# Designing an antibody Fv against an Mga helix-turn-helix protein

The target is an Mga helix-turn-helix domain-containing protein from Bacillota.

Target sequence: MQAQNFMRVEEVAQELGISKSHAYKVIHKLNAELREKGYLTISGRVNRNFFMEKFCYGKTGKED

Starting Fv, numbered sequentially along each chain: VH: QVQLVESGGVVVQPGGSLRLSCAASGFTFSDSHMHWVRQAPGKGLEWVSLILDFDNIKHYSDSVKGRFTISRDNSKNSLYLQMNSLRTEDTALYYCAKESDSDSSSITLDAWGQGTLVTVSS VL: QSVLTQPPSASGTPGQRVTISCSGSSANIGRYYVNWYQHLPGTAPKLLIYSSSSRPSGVPDRFSGSKSGTSASLAISGLQSEDEADYYCAALYNSDTYVFGGGTKLTVL

All structures and binding effects here are model predictions, and experiments could show something different.

## 1. VH L52N

VH L52, in CDR-H2, packs against Y24 on a target helix. With L52N, predicted binding improves greatly, and this design becomes the baseline.

The asparagine hydrogen-bonds to Y24, and VH S104 picks up hydrogen bonds to target Q4. A tyrosine offers a hydroxyl as well as a ring, and a small amide probably makes good use of that polar end.

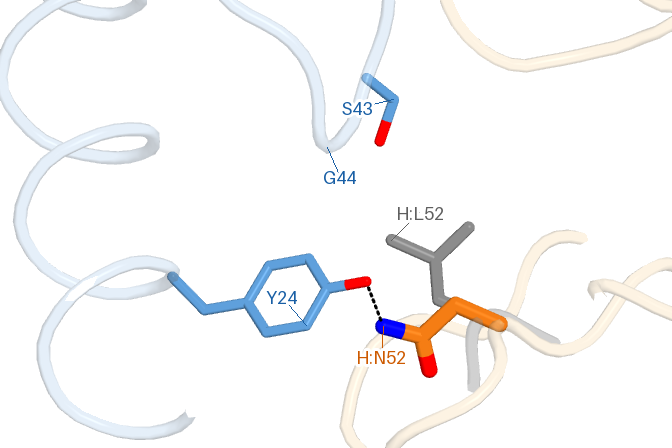
VH L52N beside target Y24, S43 and G44, with the old side chain gray, the new one orange and target residues blue. The close-ups each come from a single predicted structure, whose polar contacts are dashed; the discussion ignores those that don't recur across predictions.

## 2. VH N52V

VH N52 hydrogen-bonds to target Y24. With valine in its place, affinity will probably fall sharply, so the asparagine stays.

The model cannot place this variant with confidence, which leaves no contacts to interpret. Valine cannot form the side-chain hydrogen bond, and its branching next to the backbone may fit poorly here.

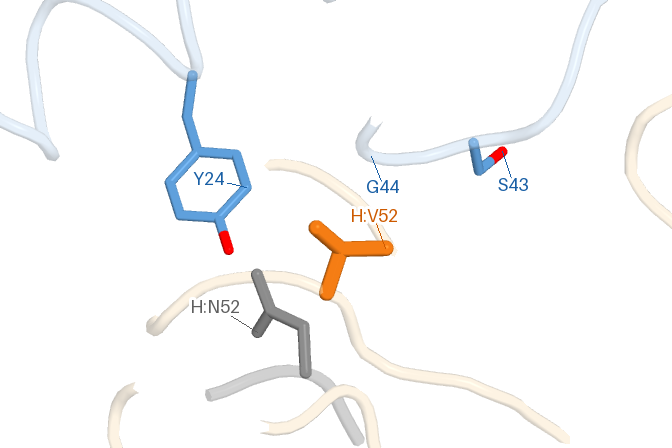
VH N52V with target Y24, S43 and G44.

## 3. VH D31M

VH D31, in CDR-H1, forms a salt bridge with target K20 but also lies near the like-charged E10. What D31M does to predicted binding is weaken it severely, and the baseline stands.

No reliable pose emerges. Methionine removes both the repulsion and the attraction, and I suspect a greasy side chain is simply a poor match for this charged patch.

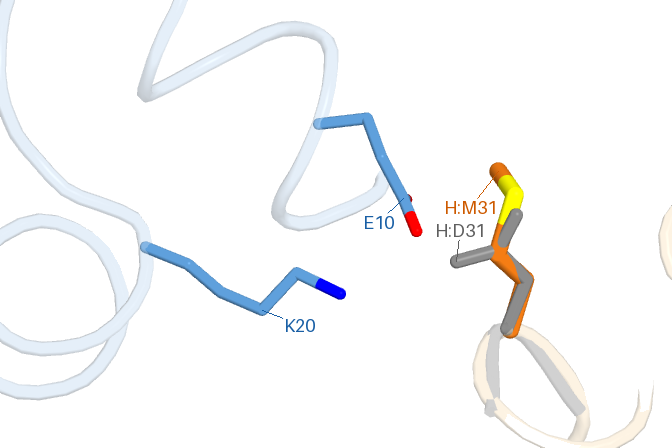
VH D31M, laid onto the baseline pose, near target E10 and K20.

## 4. VH D101A

VH D101, in CDR-H3, only grazes target R8. Predicted binding is essentially unaffected by D101A, which is not kept.

The alanine hydrogen-bonds to R8 through its backbone. The carboxylate apparently contributes little, a reminder that an acid near an arginine need not make a useful salt bridge.

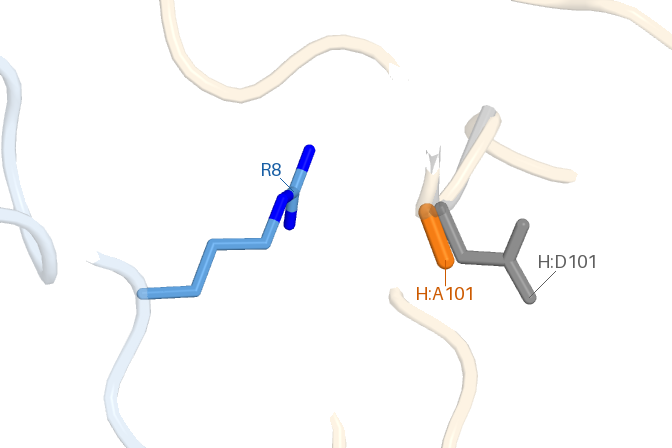
VH D101A next to target R8.

## 5. VH H59R

VH H59, in CDR-H2, rests against S43 in a target loop and hydrogen-bonds to it. With arginine here, affinity is expected to drop steeply, so the histidine remains.

The predicted pose is too uncertain to read. A compact ring can provide packing and a hydrogen bond at short range, whereas arginine may be too long, and it brings positive charge toward a target surface that already carries R45.

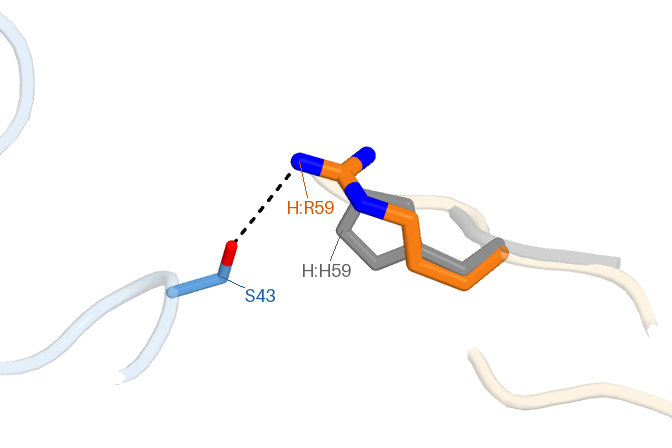
VH H59R with target S43.

## 6. VL R31F

VL R31, in CDR-L1, packs against target L40. The effect of R31F is to improve predicted binding, and it joins VH L52N in the baseline.

The phenylalanine contacts both L40 and target F6, and these hydrophobic residues plausibly prefer a ring to a charged group. Elsewhere, VH S105 gains a hydrogen bond to target Q4, while VH D31 loses its salt bridge to K20. That bridge therefore seems dispensable, and its loss alone is unlikely to explain design 3.

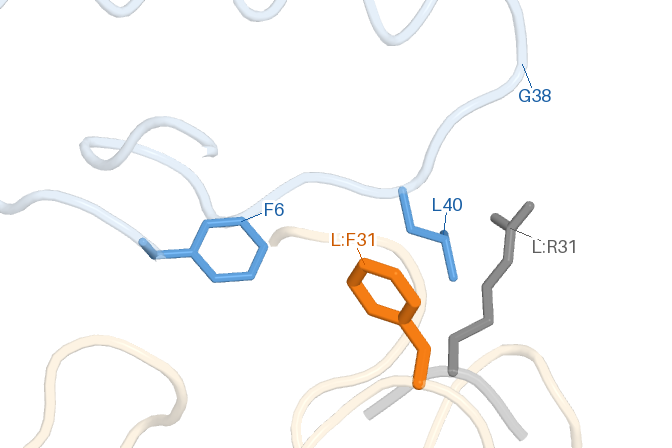
VL R31F among target F6, G38 and L40.

## 7. VL A27Y

VL A27, also in CDR-L1, makes only glancing contact with target L40. With A27Y, predicted binding holds about level, and the baseline is unchanged.

Despite its size, tyrosine engages L40 no better. VL F31 gains a backbone hydrogen bond with target A3, while VH S105 loses its bond to Q4. Position 27 seems to lie at the rim, with room to spare.

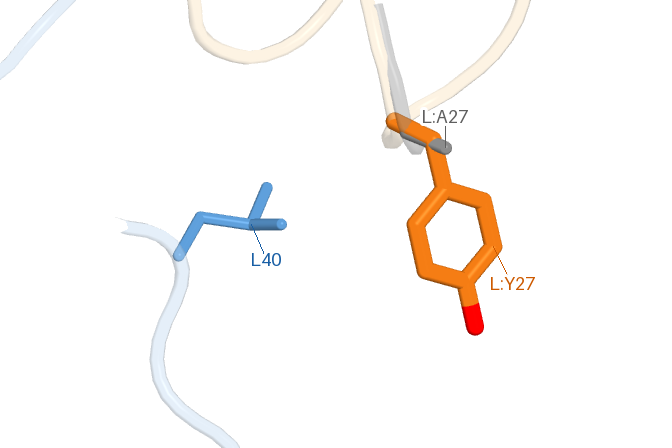
VL A27Y near target L40.

## 8. VH N52L + VL L92I

VH N52 hydrogen-bonds to target Y24, and VL L92, in CDR-L3, packs against target I42. With both substitutions, affinity will probably stay put, so the pair is not adopted.

The leucine returns to packing on Y24, and the isoleucine keeps the I42 contact. The VH D31 salt bridge to K20 reappears, while VH N56 loses its packing on Y24 and VH S105 its bond to Q4. Given design 1, the neutral result is surprising. VL I92 may compensate, or N52 may matter less once VL F31 is present; this design cannot tell us which.

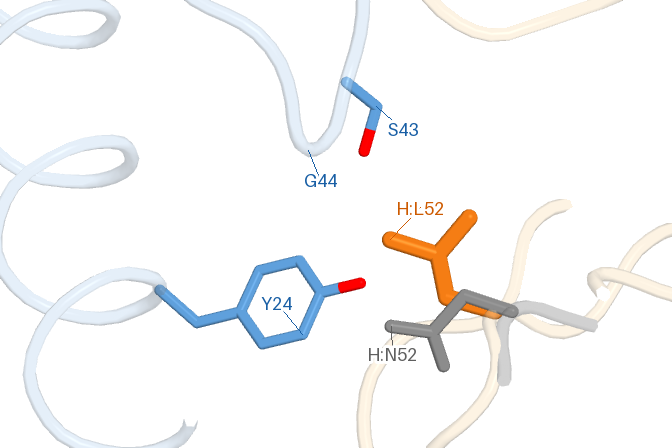
VH N52L, one substitution of the pair, with target Y24, S43 and G44.

## 9. VL A27W

The baseline still has VL A27 at the fringe of target L40. What tryptophan here does to predicted binding is essentially nothing, and the alanine stays.

The indole does pack against L40, and VL S95 gains a hydrogen bond to target R35, but VH S105 loses its bond to Q4. As with tyrosine, extra bulk at the rim appears to buy little.

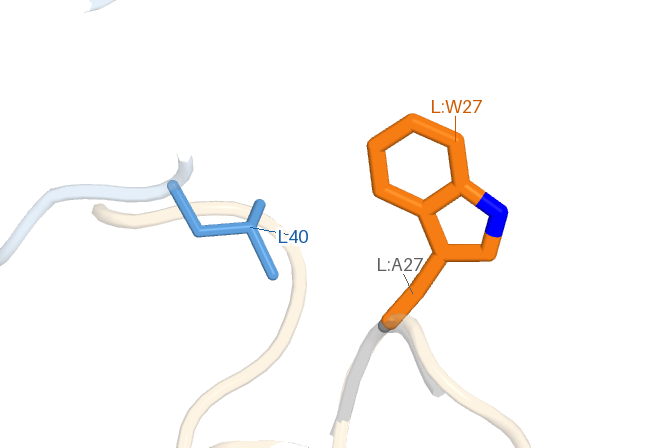
VL A27W beside target L40.

## 10. VH D103E

VH D103, in CDR-H3, hydrogen-bonds through its backbone to target R8 and R45. Predicted binding is little changed by D103E, and the baseline stands.

The glutamate keeps the R8 bond but not the one to R45, and VH I57 now packs against target S43. Since this position works through its main chain, the length of the acid probably matters little.

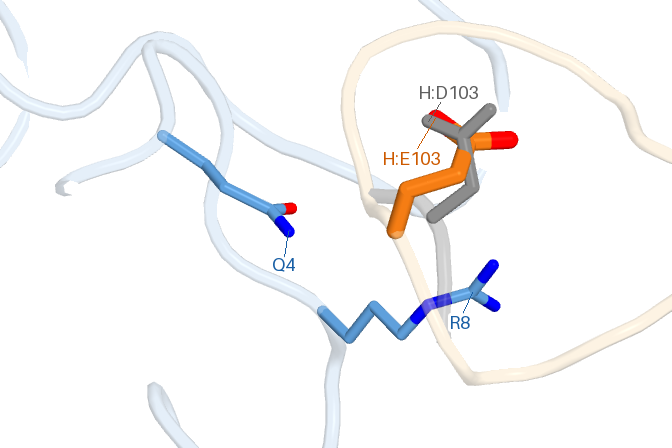
VH D103E with target Q4 and R8.

## 11. VH S104L + VL Y33N

VH S104 hydrogen-bonds to the backbone of target F6, packs against R8 and bonds to R45 through its own backbone. VL Y33, in CDR-L1, just brushes target Q2 and Q4. With this pair, affinity will probably decrease, and neither substitution is kept.

The leucine packs against F6 and R8 and retains the R45 bond, while the asparagine makes no lasting contact. VH S105 trades its Q4 bond for packing on F6, and VH S100 and D103 lose their backbone bonds to R8. Leucine may be nudging CDR-H3 out of position, though the two substitutions cannot be separated.

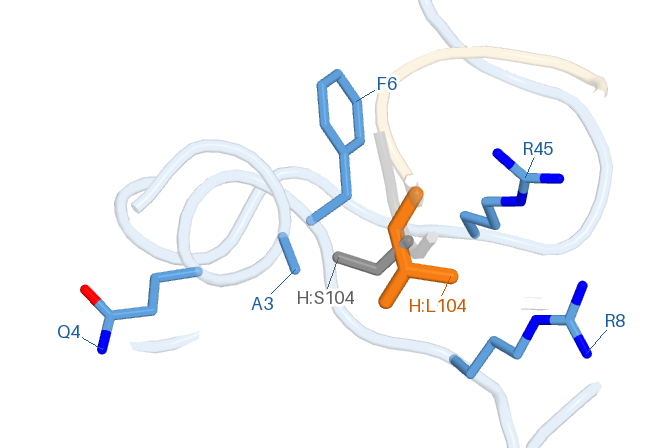
VH S104L, one substitution of the pair, among target A3, Q4, F6, R8 and R45.

## 12. VH S105L

VH S105, in CDR-H3, hydrogen-bonds to target Q4. What S105L does to predicted binding is reduce it drastically, so the serine remains.

The leucine packs against target F6, but the Q4 bond goes, as does the backbone bond from VH S100 to R8. Other designs lose the Q4 bond harmlessly, so the likelier problem is a bulky nonpolar group crowding the target's polar N-terminal segment.

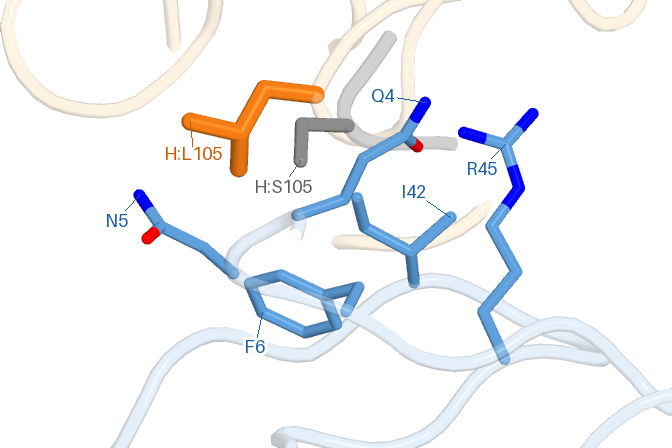
VH S105L with target Q4, N5, F6, I42 and R45.

## 13. VH S105E + VL Y33R

VH S105 bonds to target Q4, and VL Y33 lightly touches Q2 and Q4. With both replaced, predicted binding is about the same, and the baseline holds.

The glutamate packs against Q4 and N5 and hydrogen-bonds to the backbone of N5 and F6; the arginine finds no stable partner. VH S104 loses its bond to F6, while VH D101 gains one to R8 and VL S95 one to R35. In this pairing at least, position 105 seems to accept a longer side chain that can satisfy the target's backbone.

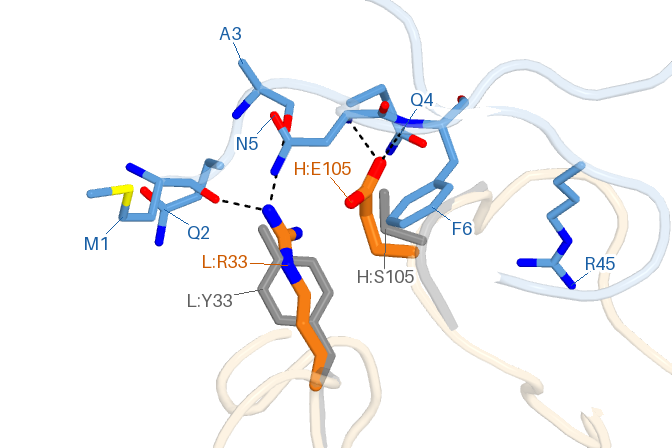
VH S105E + VL Y33R along target M1 to F6, with R45.

## 14. VL Y32R

VL Y32, in CDR-L1, packs against target L40 and I42 and hydrogen-bonds to the backbone of T41. With Y32R, affinity is expected to decrease, so the tyrosine stays.

The arginine holds no consistent contact, VL F31 loses its packing on F6, and VH S105 loses its Q4 bond. New contacts from VH S102 to Q4 and VH S104 to F6 apparently do not compensate. Tyrosine probably suits this loop because it covers hydrophobic side chains while also bonding to the backbone between them.

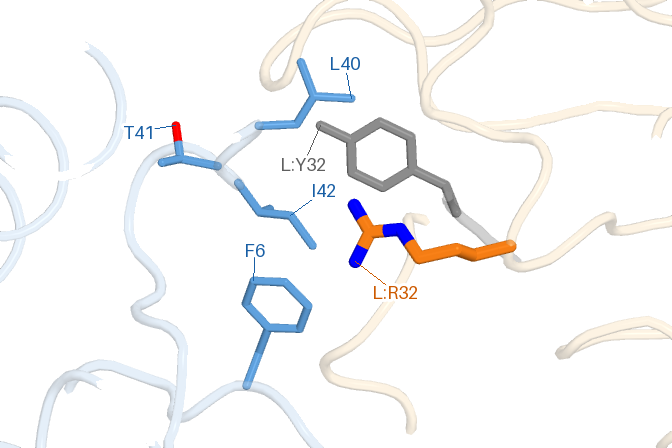
VL Y32R near target F6, L40, T41 and I42.

## 15. VL Y33F

VL Y33 has only marginal contact with target Q2 and Q4. The predicted effect of Y33F on binding is negligible, and it is not carried forward.

The phenylalanine packs against Q4, with no other notable change. The hydroxyl seems to do little in this baseline.

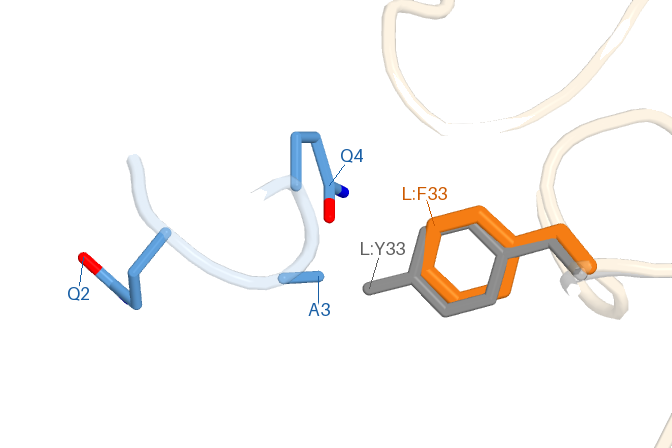
VL Y33F beside target Q2, A3 and Q4.

## 16. VH S105N + VL L92I

VH S105 hydrogen-bonds to target Q4, and VL L92 packs against target I42. With this pair, predicted binding improves, and both substitutions enter the baseline.

The asparagine packs against Q4 and bonds to the backbone of N5 and F6, while VH S104 gives up its F6 bond. The isoleucine keeps the I42 contact. VL F31 now also packs against target M1 and Q2 and forms a backbone hydrogen bond with A3. A short amide may help settle the target's N-terminus against both chains, but neither substitution is tested alone, so the credit belongs to the pair.

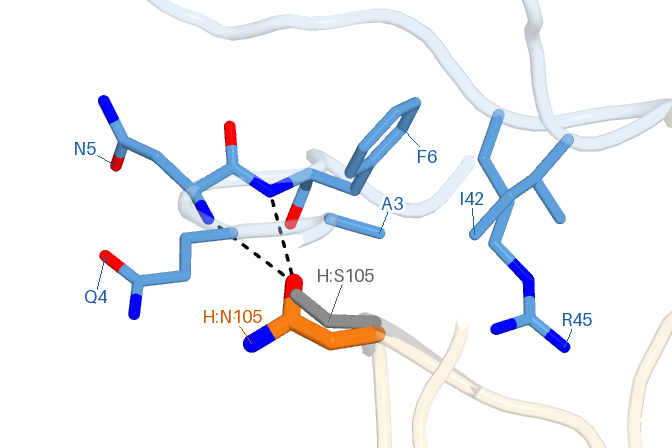
VH S105N, one substitution of the pair, with target A3 to F6, I42 and R45.

## 17. VH N105Y

VH N105 lies against target Q4 and bonds to the backbone of N5 and F6. With tyrosine here, affinity will probably decrease, so the asparagine is retained.

The ring packs against Q2, N5 and F6, and there is a hydrogen bond to N5, but the bonds to the target's backbone disappear. VH S100 loses its R8 bond, as it does with leucine here, and VL F31 loses M1 and Q2. Bulk at 105 again seems to disturb neighboring contacts.

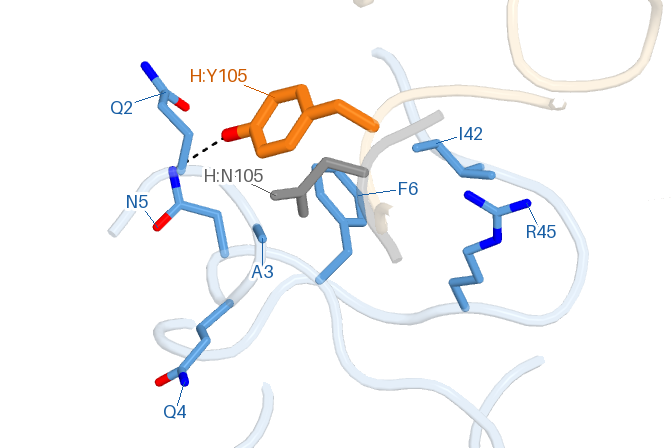
VH N105Y with target Q2 to F6, I42 and R45.

## The final design and what the target favors

The best overall is design 16, carrying VH L52N + S105N and VL R31F + L92I. It is predicted to bind far better than the starting Fv, with a confidently modelled interface.

Final sequence: VH: QVQLVESGGVVVQPGGSLRLSCAASGFTFSDSHMHWVRQAPGKGLEWVSLINDFDNIKHYSDSVKGRFTISRDNSKNSLYLQMNSLRTEDTALYYCAKESDSDSNSITLDAWGQGTLVTVSS VL: QSVLTQPPSASGTPGQRVTISCSGSSANIGFYYVNWYQHLPGTAPKLLIYSSSSRPSGVPDRFSGSKSGTSASLAISGLQSEDEADYYCAAIYNSDTYVFGGGTKLTVL

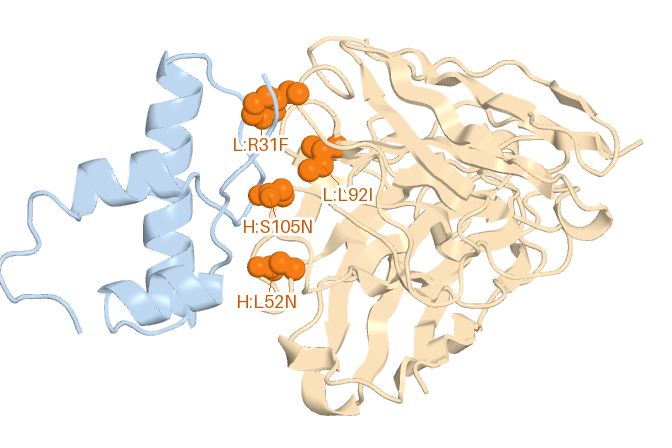
The final complex, with the target pale blue, the Fv pale orange and side chains that differ from the start as orange spheres.

At the target helix bearing K20, S21 and Y24, the predictions favor a mix of polar and packing contacts from CDR-H2. VH N52 and D53 hydrogen-bond to Y24, D53 pairs with K20, and F54, N56 and I57 pack around the tyrosine. Asparagine is the best-supported choice at 52, although leucine is tolerated in one combination. Nearby, VH D31 and H59 are worth keeping.

Target R8 and R45 are held by salt bridges from VH E99, a position never varied here, and by backbone hydrogen bonds from CDR-H3. Every design that loses the VH S100 bond to R8 is predicted to bind less well. Along the target's N-terminal segment, the predictions favor compact polar side chains, with serine at VH 104 and asparagine, paired with VL I92, at VH 105.

The hydrophobic surface around target L40 and I42 favors rings at VL 31 and 32, the latter a tyrosine that also bonds to the T41 backbone, and a branched aliphatic residue at VL 92. Substitutions at VL 27 and 33 and at VH 101 and 103 show no predicted benefit. The choices to avoid are methionine at VH 31, valine at VH 52, arginine at VH 59 or VL 32, and large hydrophobic side chains at VH 105 and possibly 104.